# Nanobody recognition of a DUF6894 protein

The target was a DUF6894 domain-containing protein from Alphaproteobacteria.

Target sequence: MPRYYFRLTDGKQVFNNHKGIDLAGPAAAREDAVAFARSLAQGAVMPGFNWSGWLVSITDEHGRQVDEVPIDAVG

Starting nanobody, numbered sequentially along the chain: QVQLVESGGGVVQPGRSLRLSCAASGSLDMVLALGWYRQAPGKQRELVASILILNGRTNYADSVKGRFTISRDNSKNTMYLQMNSLKPEDTAVYYCYALDLGQSTERSLGTYDYWGQGTQVTVSS

Here is the predicted structure of the unmutated complex.
């Protein structure tokens, strides 16, 4: 299975998952990123936080960007 | 993988101040936010204040705005809650909290909550 790496970023600093995740392909990787972004947007710790400019970036095992999921686009 | 240790609680008179500290240790590179919750007897645990690690943005419960201040020491992985103008209704166990973006070897990007053991704050005459 291909491996995908996920990063949360506001364009200046990056959180990432160093271990990566083996998934069937880019569509599966996007589904996981959307679910994660939705959980952040709905989180109770930062009520009313403006997620504008925040995104989940997906790269493959060769370092190429596969997709981006803006947090404010998922709800 | 994240350990949180609170200190600074105590018994004080109304109108006085306390400063709580929370020392964070372990694998902190995936911690998105730190915060303080409190729970009074017979009540639900409530968020008091939080700080987003990447940009320092803060959030406060309405009941503490203008009286409490959350801050971090950039060099020590330590978070503080300065509590001024304390009222009897601030009496509670205060918990340090960390929102972590997944320390698991699992396939998901979920979040995980880490909690300290709590420190008692009592405001009474």
């Amino acid at each position: 299975m291909p491996r995908y790496y996920f990063r949360l970023t506001d364009g200046k600093q990056v959180f990432n998952n160093h271990k990566g995740i083996d998934l069937a392909g880019p569509a599966a990787a996007r589904e996981d990123a959307v679910a994660f972004a939705r959980s952040l947007a709905q989180g109770a710790v930062m009520p009313g936080f403006n997620w504008s400019g925040w995104l989940v970036s997906i790269t493959d095992e060769h370092g190429r960007q596969v997709d981006e999921v803006p947090i404010d686009a998922v709800g | 993988q994240v350990q949180l240790v609170e200190s600074g609680g105590g018994v004080v008179q109304p109108g006085r101040s306390l400063r709580l500290s929370c020392a964070a240790s372990g694998s902190l590179d995936m911690v998105l936010a730190l915060g303080w919750y409190r729970q009074a007897p017979g009540k639900q645990r409530e968020l008091v204040a939080s700080i987003l690690i990447l940009n320092g943005r803060t959030n406060y419960a309405d009941s503490v705005k203008g009286r409490f201040t959350i801050s971090r020491d950039n060099s020590k992985n330590t978070m503080y809650l300065q509590m001024n103008s304390l009222k009897p209704e601030d009496t509670a166990v205060y918990y340090c909290y960390a929102l972590d973006l997944g320390q698991s070897t699992e396939r998901s990007l979920g979040t995980y909550d880490y909690w300290g053991q709590g420190t008692q704050v009592t405001v009474s005459s």

All structures and binding outcomes described here were estimated by computation, and none was measured.

## The CDR1 and CDR3 loops

Given L32->V/T111->V in the first trial, predicted binding was essentially unaltered. In CDR1, the shorter valine kept the target's F15 within reach but lost its L8. In CDR3, replacing threonine's hydroxyl with a methyl preserved contact with target F36 and added V45. These changes may have offset one another, and the starting design was retained.

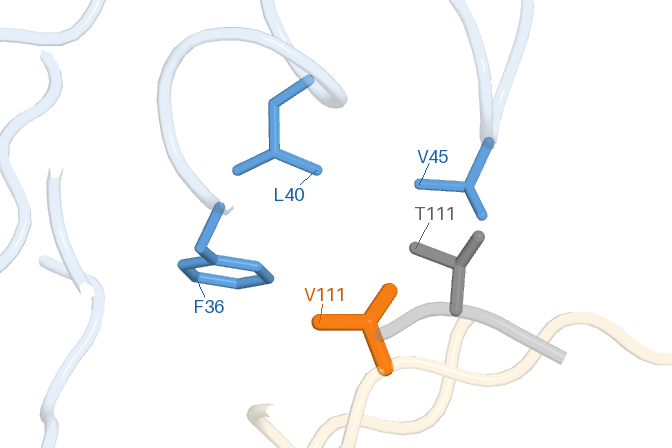
T111->V near target F36, L40 and V45, with the old side chain in gray, the new one in orange and target residues in blue. The close-ups each come from a single predicted structure, whose polar contacts are dashed; some don't hold up in repeat predictions, and the text doesn't count them.

D29->M/R107->V amounted to a predicted downgrade and was dropped. Binder D29 had made no consistent contact, and R107 had only grazed target I21 and D32. The variant could not be placed on the target with confidence, so contacts could not explain the decline.

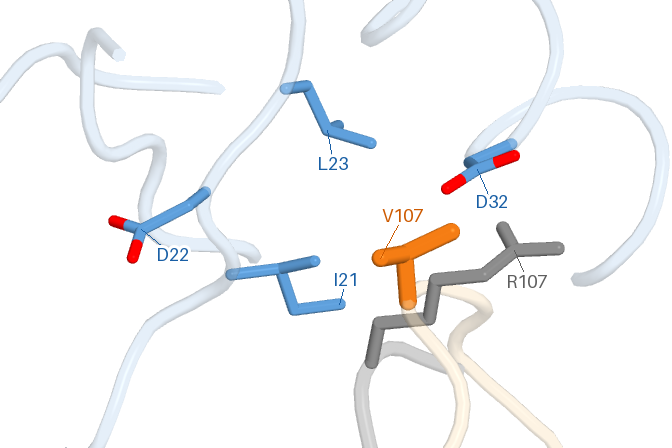
R107->V with target I21, D22, L23 and D32.

The R57->A/L109->F variant was expected to bind far more tightly, and became the best design so far. Leucine at CDR3 position 109 had touched target F6 and F36. Phenylalanine kept both and also reached R7, L8 and F15, its broad ring apparently suiting this aromatic patch between the target's strands and helix. Nearby, binder Q103 gained hydrogen bonds to the target backbone at N16 and H18, and the backbone of binder S104 bonded to target N17. In CDR2, alanine lay against target F49 as arginine had. The contacts pointed to position 109, although this trial alone could not separate the substitutions.

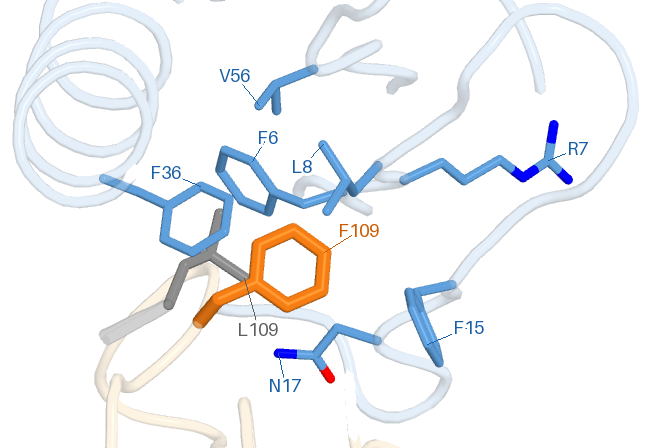
L109->F among target F6, R7, L8, F15 and F36.

The S108->A mutant was predicted to bind more avidly still and was carried forward. This CDR3 serine had hydrogen-bonded to D32 of the target helix through both side chain and backbone. Alanine simply rested against D32, while keeping the contact with target F6 and the backbone bond to N17. A hydroxyl must shed water to enter an interface, and its bonding here may not have repaid that cost.

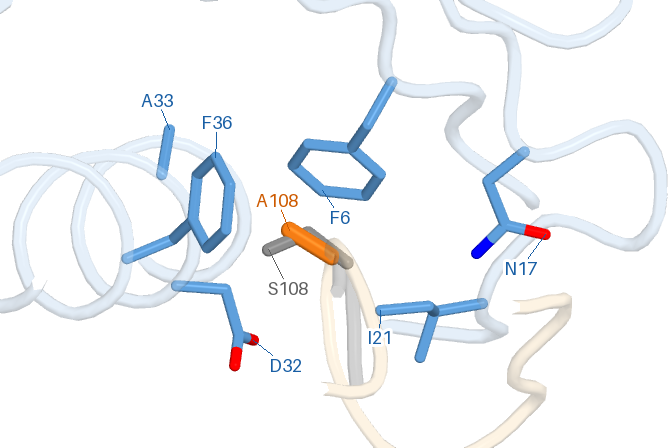
S108->A beside target F6, N17, D32 and F36.

With T105->V, expected binding diminished, so threonine stayed. Both side chains met K19 in a target loop, leaving the contacts uninformative. A hydroxyl may simply have been more comfortable than a methyl beside that charged residue.

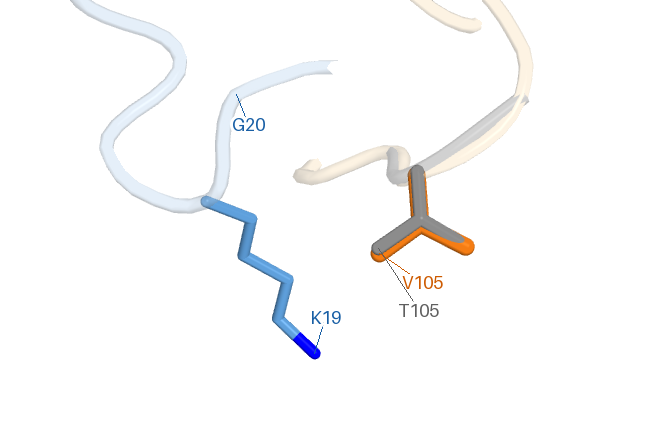
T105->V next to target K19 and G20.

## The target's strands and loops

M30->N/L99->K ranked as an upgrade to predicted binding, and both substitutions were kept. In CDR1, methionine had leaned against target F15 and N16; asparagine retained F15 and hydrogen-bonded to the N16 backbone. In CDR3, leucine had scarcely reached target V45, whereas lysine lay along V45 and M46 and bonded to the V45 backbone. Each new side chain thus offered a polar tip to the target's main chain, a plausible source of the gain, though neither was tested alone. Neighboring contacts also changed, with binder L32 exchanging target W54 for W51.

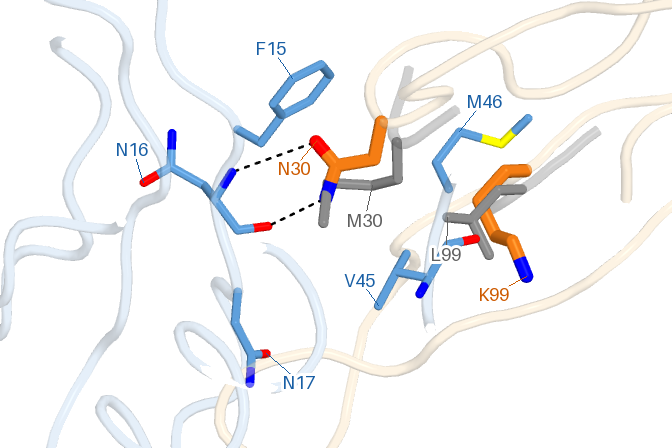
M30->N/L99->K with target F15, N16, V45 and M46.

The N55->Q variant was predicted to bind about as well as the best design so far and was not adopted. This CDR2 asparagine had only brushed target D10 and W54. Glutamine settled against W54 and its backbone bonded to target Q13, but binder L54 lost its own contact with that tryptophan, suggesting an even exchange.

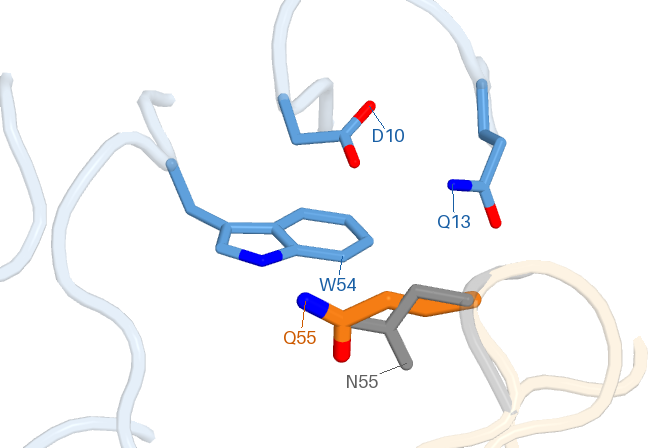
N55->Q near target D10, Q13 and W54.

## CDR3 along the target's F6 and N17

The S104->Y/F109->M mutant was expected to bind far less avidly and was discarded. Serine's backbone had bonded to target N17, while tyrosine found no stable partner. Methionine at 109 retained target F6 and F36 but gave up R7, L8 and the stretch from F15 to N17. Either loss could have loosened CDR3.

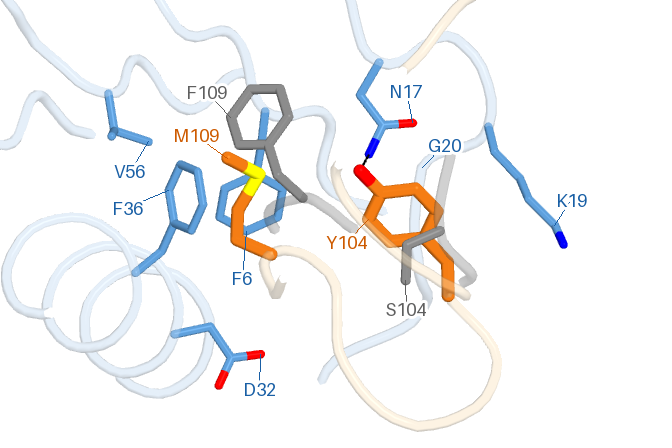
S104->Y/F109->M with target F6, N17, K19 and F36.

Given Q103->H/R107->S, modelled binding was diminished, and the pair was set aside. Histidine preserved glutamine's hydrogen bonds to the target backbone at N16 and H18, but lost the bond to K19 and the contact with N17. Position 107 bonded to target N17 through its backbone with either side chain. The visible losses therefore lay at 103, although removing arginine's charge might also have mattered.

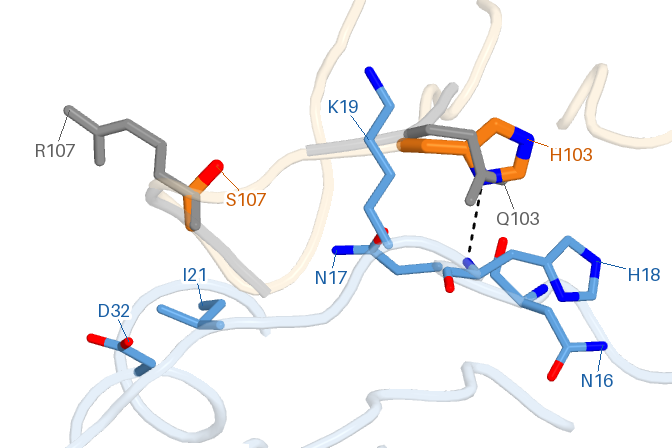
Q103->H/R107->S alongside target N16, N17, H18 and K19.

N30->M/A108->G represented a large predicted downgrade and was not kept. Methionine, lacking asparagine's amide, lost the bond to the target's N16 backbone and only skimmed that strand. Glycine surrendered alanine's contacts with target F6 and D32 and its backbone bond to N17, lightly touching I21 as the binder shifted. The missing methyl and greater backbone freedom may have compounded the loss in CDR1.

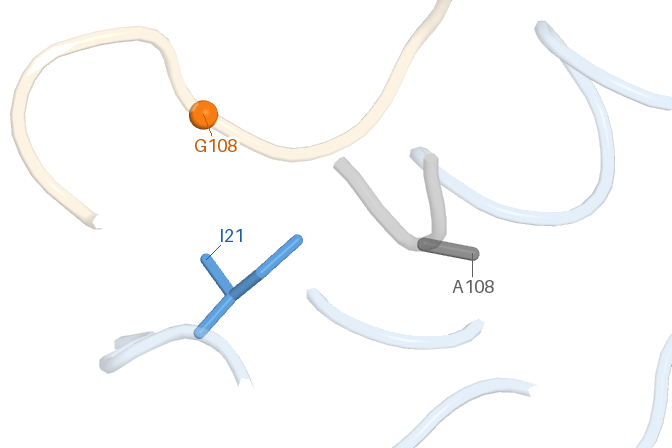
A108->G near target I21, with the old binder laid onto the new pose.

The F109->L variant was predicted to bind far less tightly than the best design so far, so phenylalanine remained. Leucine still met target F6, N17 and F36, and picked up I21, but lost R7, L8, F15 and N16. The binder moved, and its L32, A33 and S50 parted from target W51, M46 and F49, respectively. This reversal isolated the value of F109 and suggested that its ring helped seat the whole nanobody.

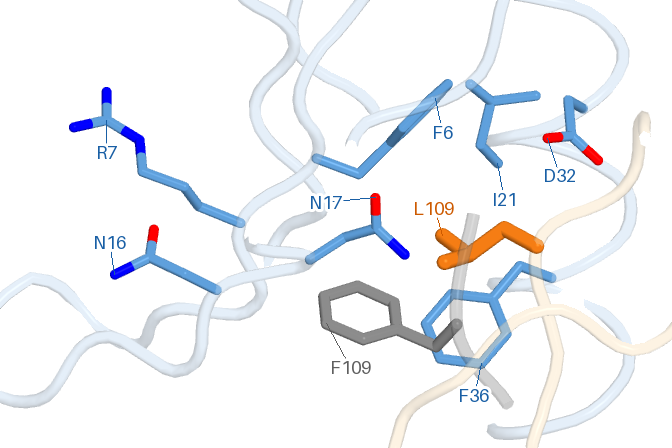
F109->L among target F6, R7, N16, N17, I21 and F36.

The A33->F/Q103->T mutant was computed to bind far less avidly and was dropped. In CDR1, phenylalanine extended alanine's contact with target M46 to V45 and W51. Threonine stayed beside target N17, H18 and K19 but made none of glutamine's bonds to the backbone, probably for lack of reach. Binder N30 also lost its hold on target F15 and N16. The added hydrophobic contact evidently did not compensate, and the bulky ring may itself have disturbed the fit.

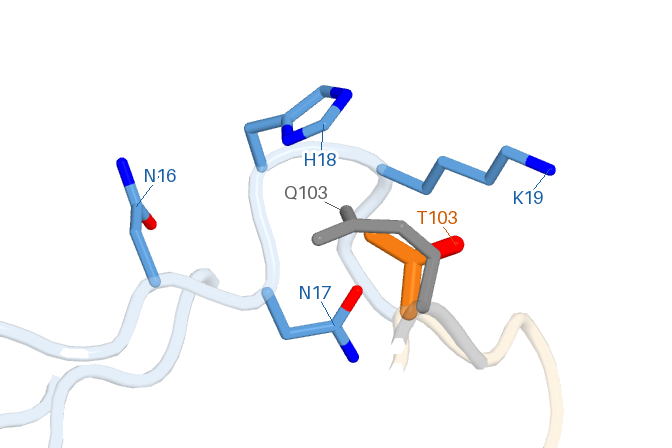
Q103->T beside target N16, N17, H18 and K19.

## CDR2 and the target loop around F49

With L52->Q, expected binding was greatly diminished, and leucine was retained. It had nestled against target F49 and W51, whereas glutamine turned to M46 and bonded to the P47 backbone. The bond from binder N30 to target N16 disappeared as well. A new hydrogen bond appeared to be a poor replacement for nonpolar contact with these aromatic rings.

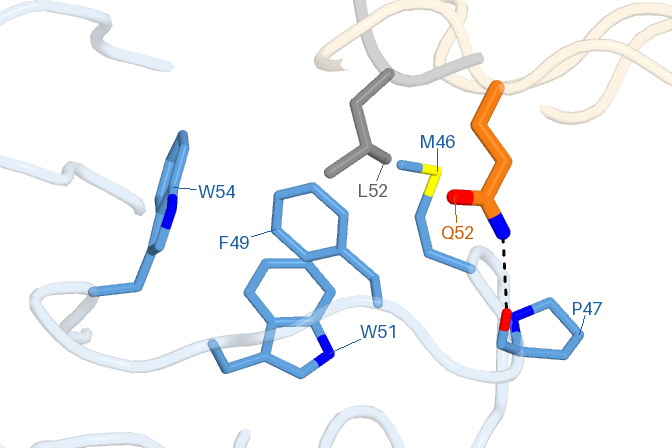
L52->Q with target M46, P47, F49 and W51.

I51->L/N59->Q came out as a large downgrade to predicted binding and was set aside. Position 51 was marginal in both forms, grazing target F49 before and M46 after. Asparagine at 59 had bonded to the target's P47 backbone while touching G48 and F49; the longer glutamine lost that bond and lay against M46 and F49. Amide reach may have mattered, though an indirect effect of position 51 remained possible.

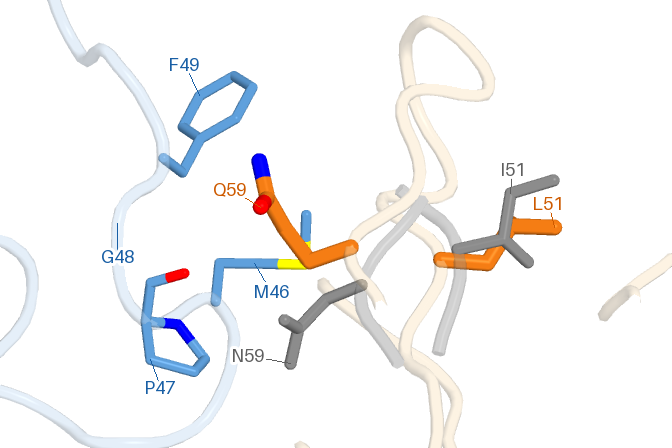
I51->L/N59->Q near target M46, P47, G48 and F49.

The N59->S/S104->V variant was expected to bind far less tightly and was not adopted. Serine at 59 kept the bond to target P47 but exchanged G48 and F49 for M46. Valine at 104 lost the backbone bond to target N17 and made no lasting contact. Preserving the P47 bond was thus insufficient in this pairing.

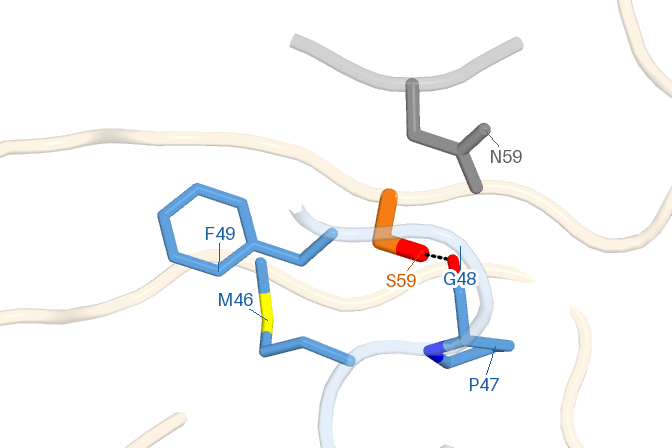
N59->S beside target M46, P47, G48 and F49.

The N59->A/S104->L mutant was predicted to bind far less avidly and was discarded. Alanine touched target M46 and P47 without asparagine's hydrogen bond, leucine met target F6 instead of bonding to N17, and the binder changed position. Tyrosine, valine and leucine at 104 had each lost the same backbone bond, suggesting that the loop favored a small or polar residue there, although each came with another substitution.

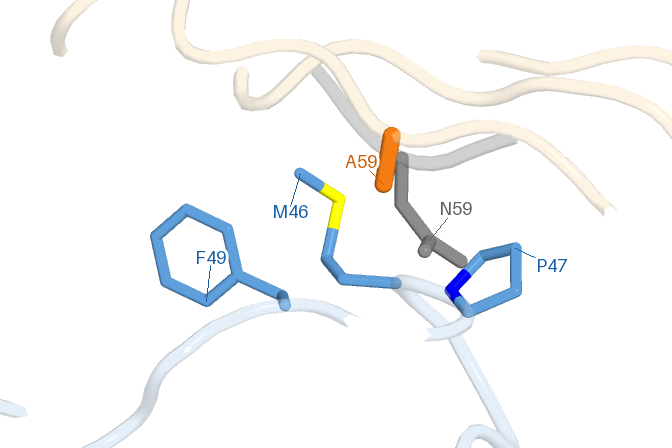
N59->A near target M46, P47 and F49, with the old binder laid onto the new pose.

Given L52->M/F109->I, modelled binding fell sharply, and neither substitution was kept. Methionine retained leucine's contacts with target F49 and W51 and added F15 and M46. Isoleucine reached only F6 and F36 of the target patch that phenylalanine had covered, and the binder shifted. This resembled the other replacements of the ring, though a contribution from position 52 could not be excluded.

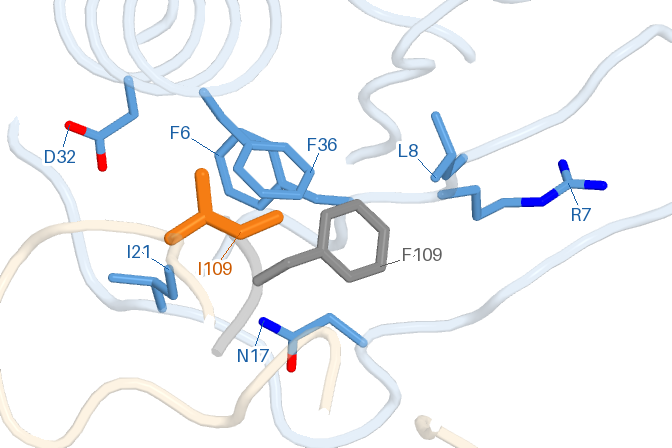
F109->I among target F6, R7, L8, N17 and F36.

## The interface as a whole

The best design overall carried M30->N/R57->A/L99->K/S108->A/L109->F. It was predicted to bind far better than the starting nanobody, and its interface was modelled with confidence.

Final sequence: QVQLVESGGGVVQPGRSLRLSCAASGSLDNVLALGWYRQAPGKQRELVASILILNGATNYADSVKGRFTISRDNSKNTMYLQMNSLKPEDTAVYYCYAKDLGQSTERAFGTYDYWGQGTQVTVSS

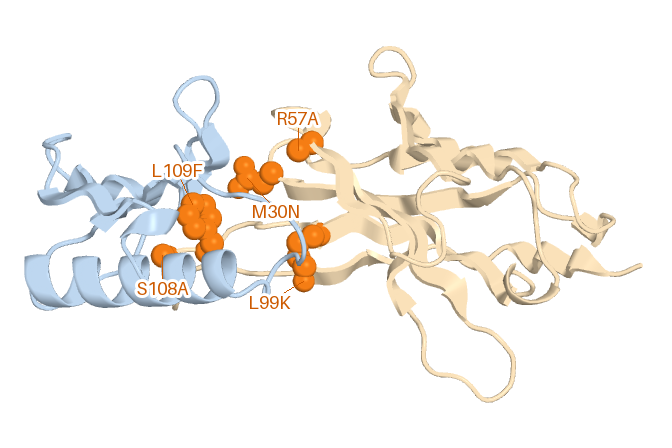
The final complex, with the target in pale blue, the binder in pale orange and side chains that differ from the start as orange spheres.

The predictions most clearly favored nonpolar side chains against the target's aromatic patches: phenylalanine at binder position 109 for target F6, L8, F15 and F36, and leucine at 52 for target F49 and W51. Single substitutions also supported alanine over serine at 108, and threonine over valine at 105.

Around these contacts, the predictions favored polar side chains able to reach the target backbone, although this evidence came from paired substitutions. Binder N30 and Q103 served the target's N16 to K19 stretch, binder K99 and N59 served its V45 to P47 loop, and serine at 104 accompanied a backbone bond to target N17. The changes to avoid were an aliphatic residue at 109 or glutamine at 52 and, less certainly, glycine at 108, larger hydrophobic residues at 104, and replacement of the amides at 30, 59 and 103.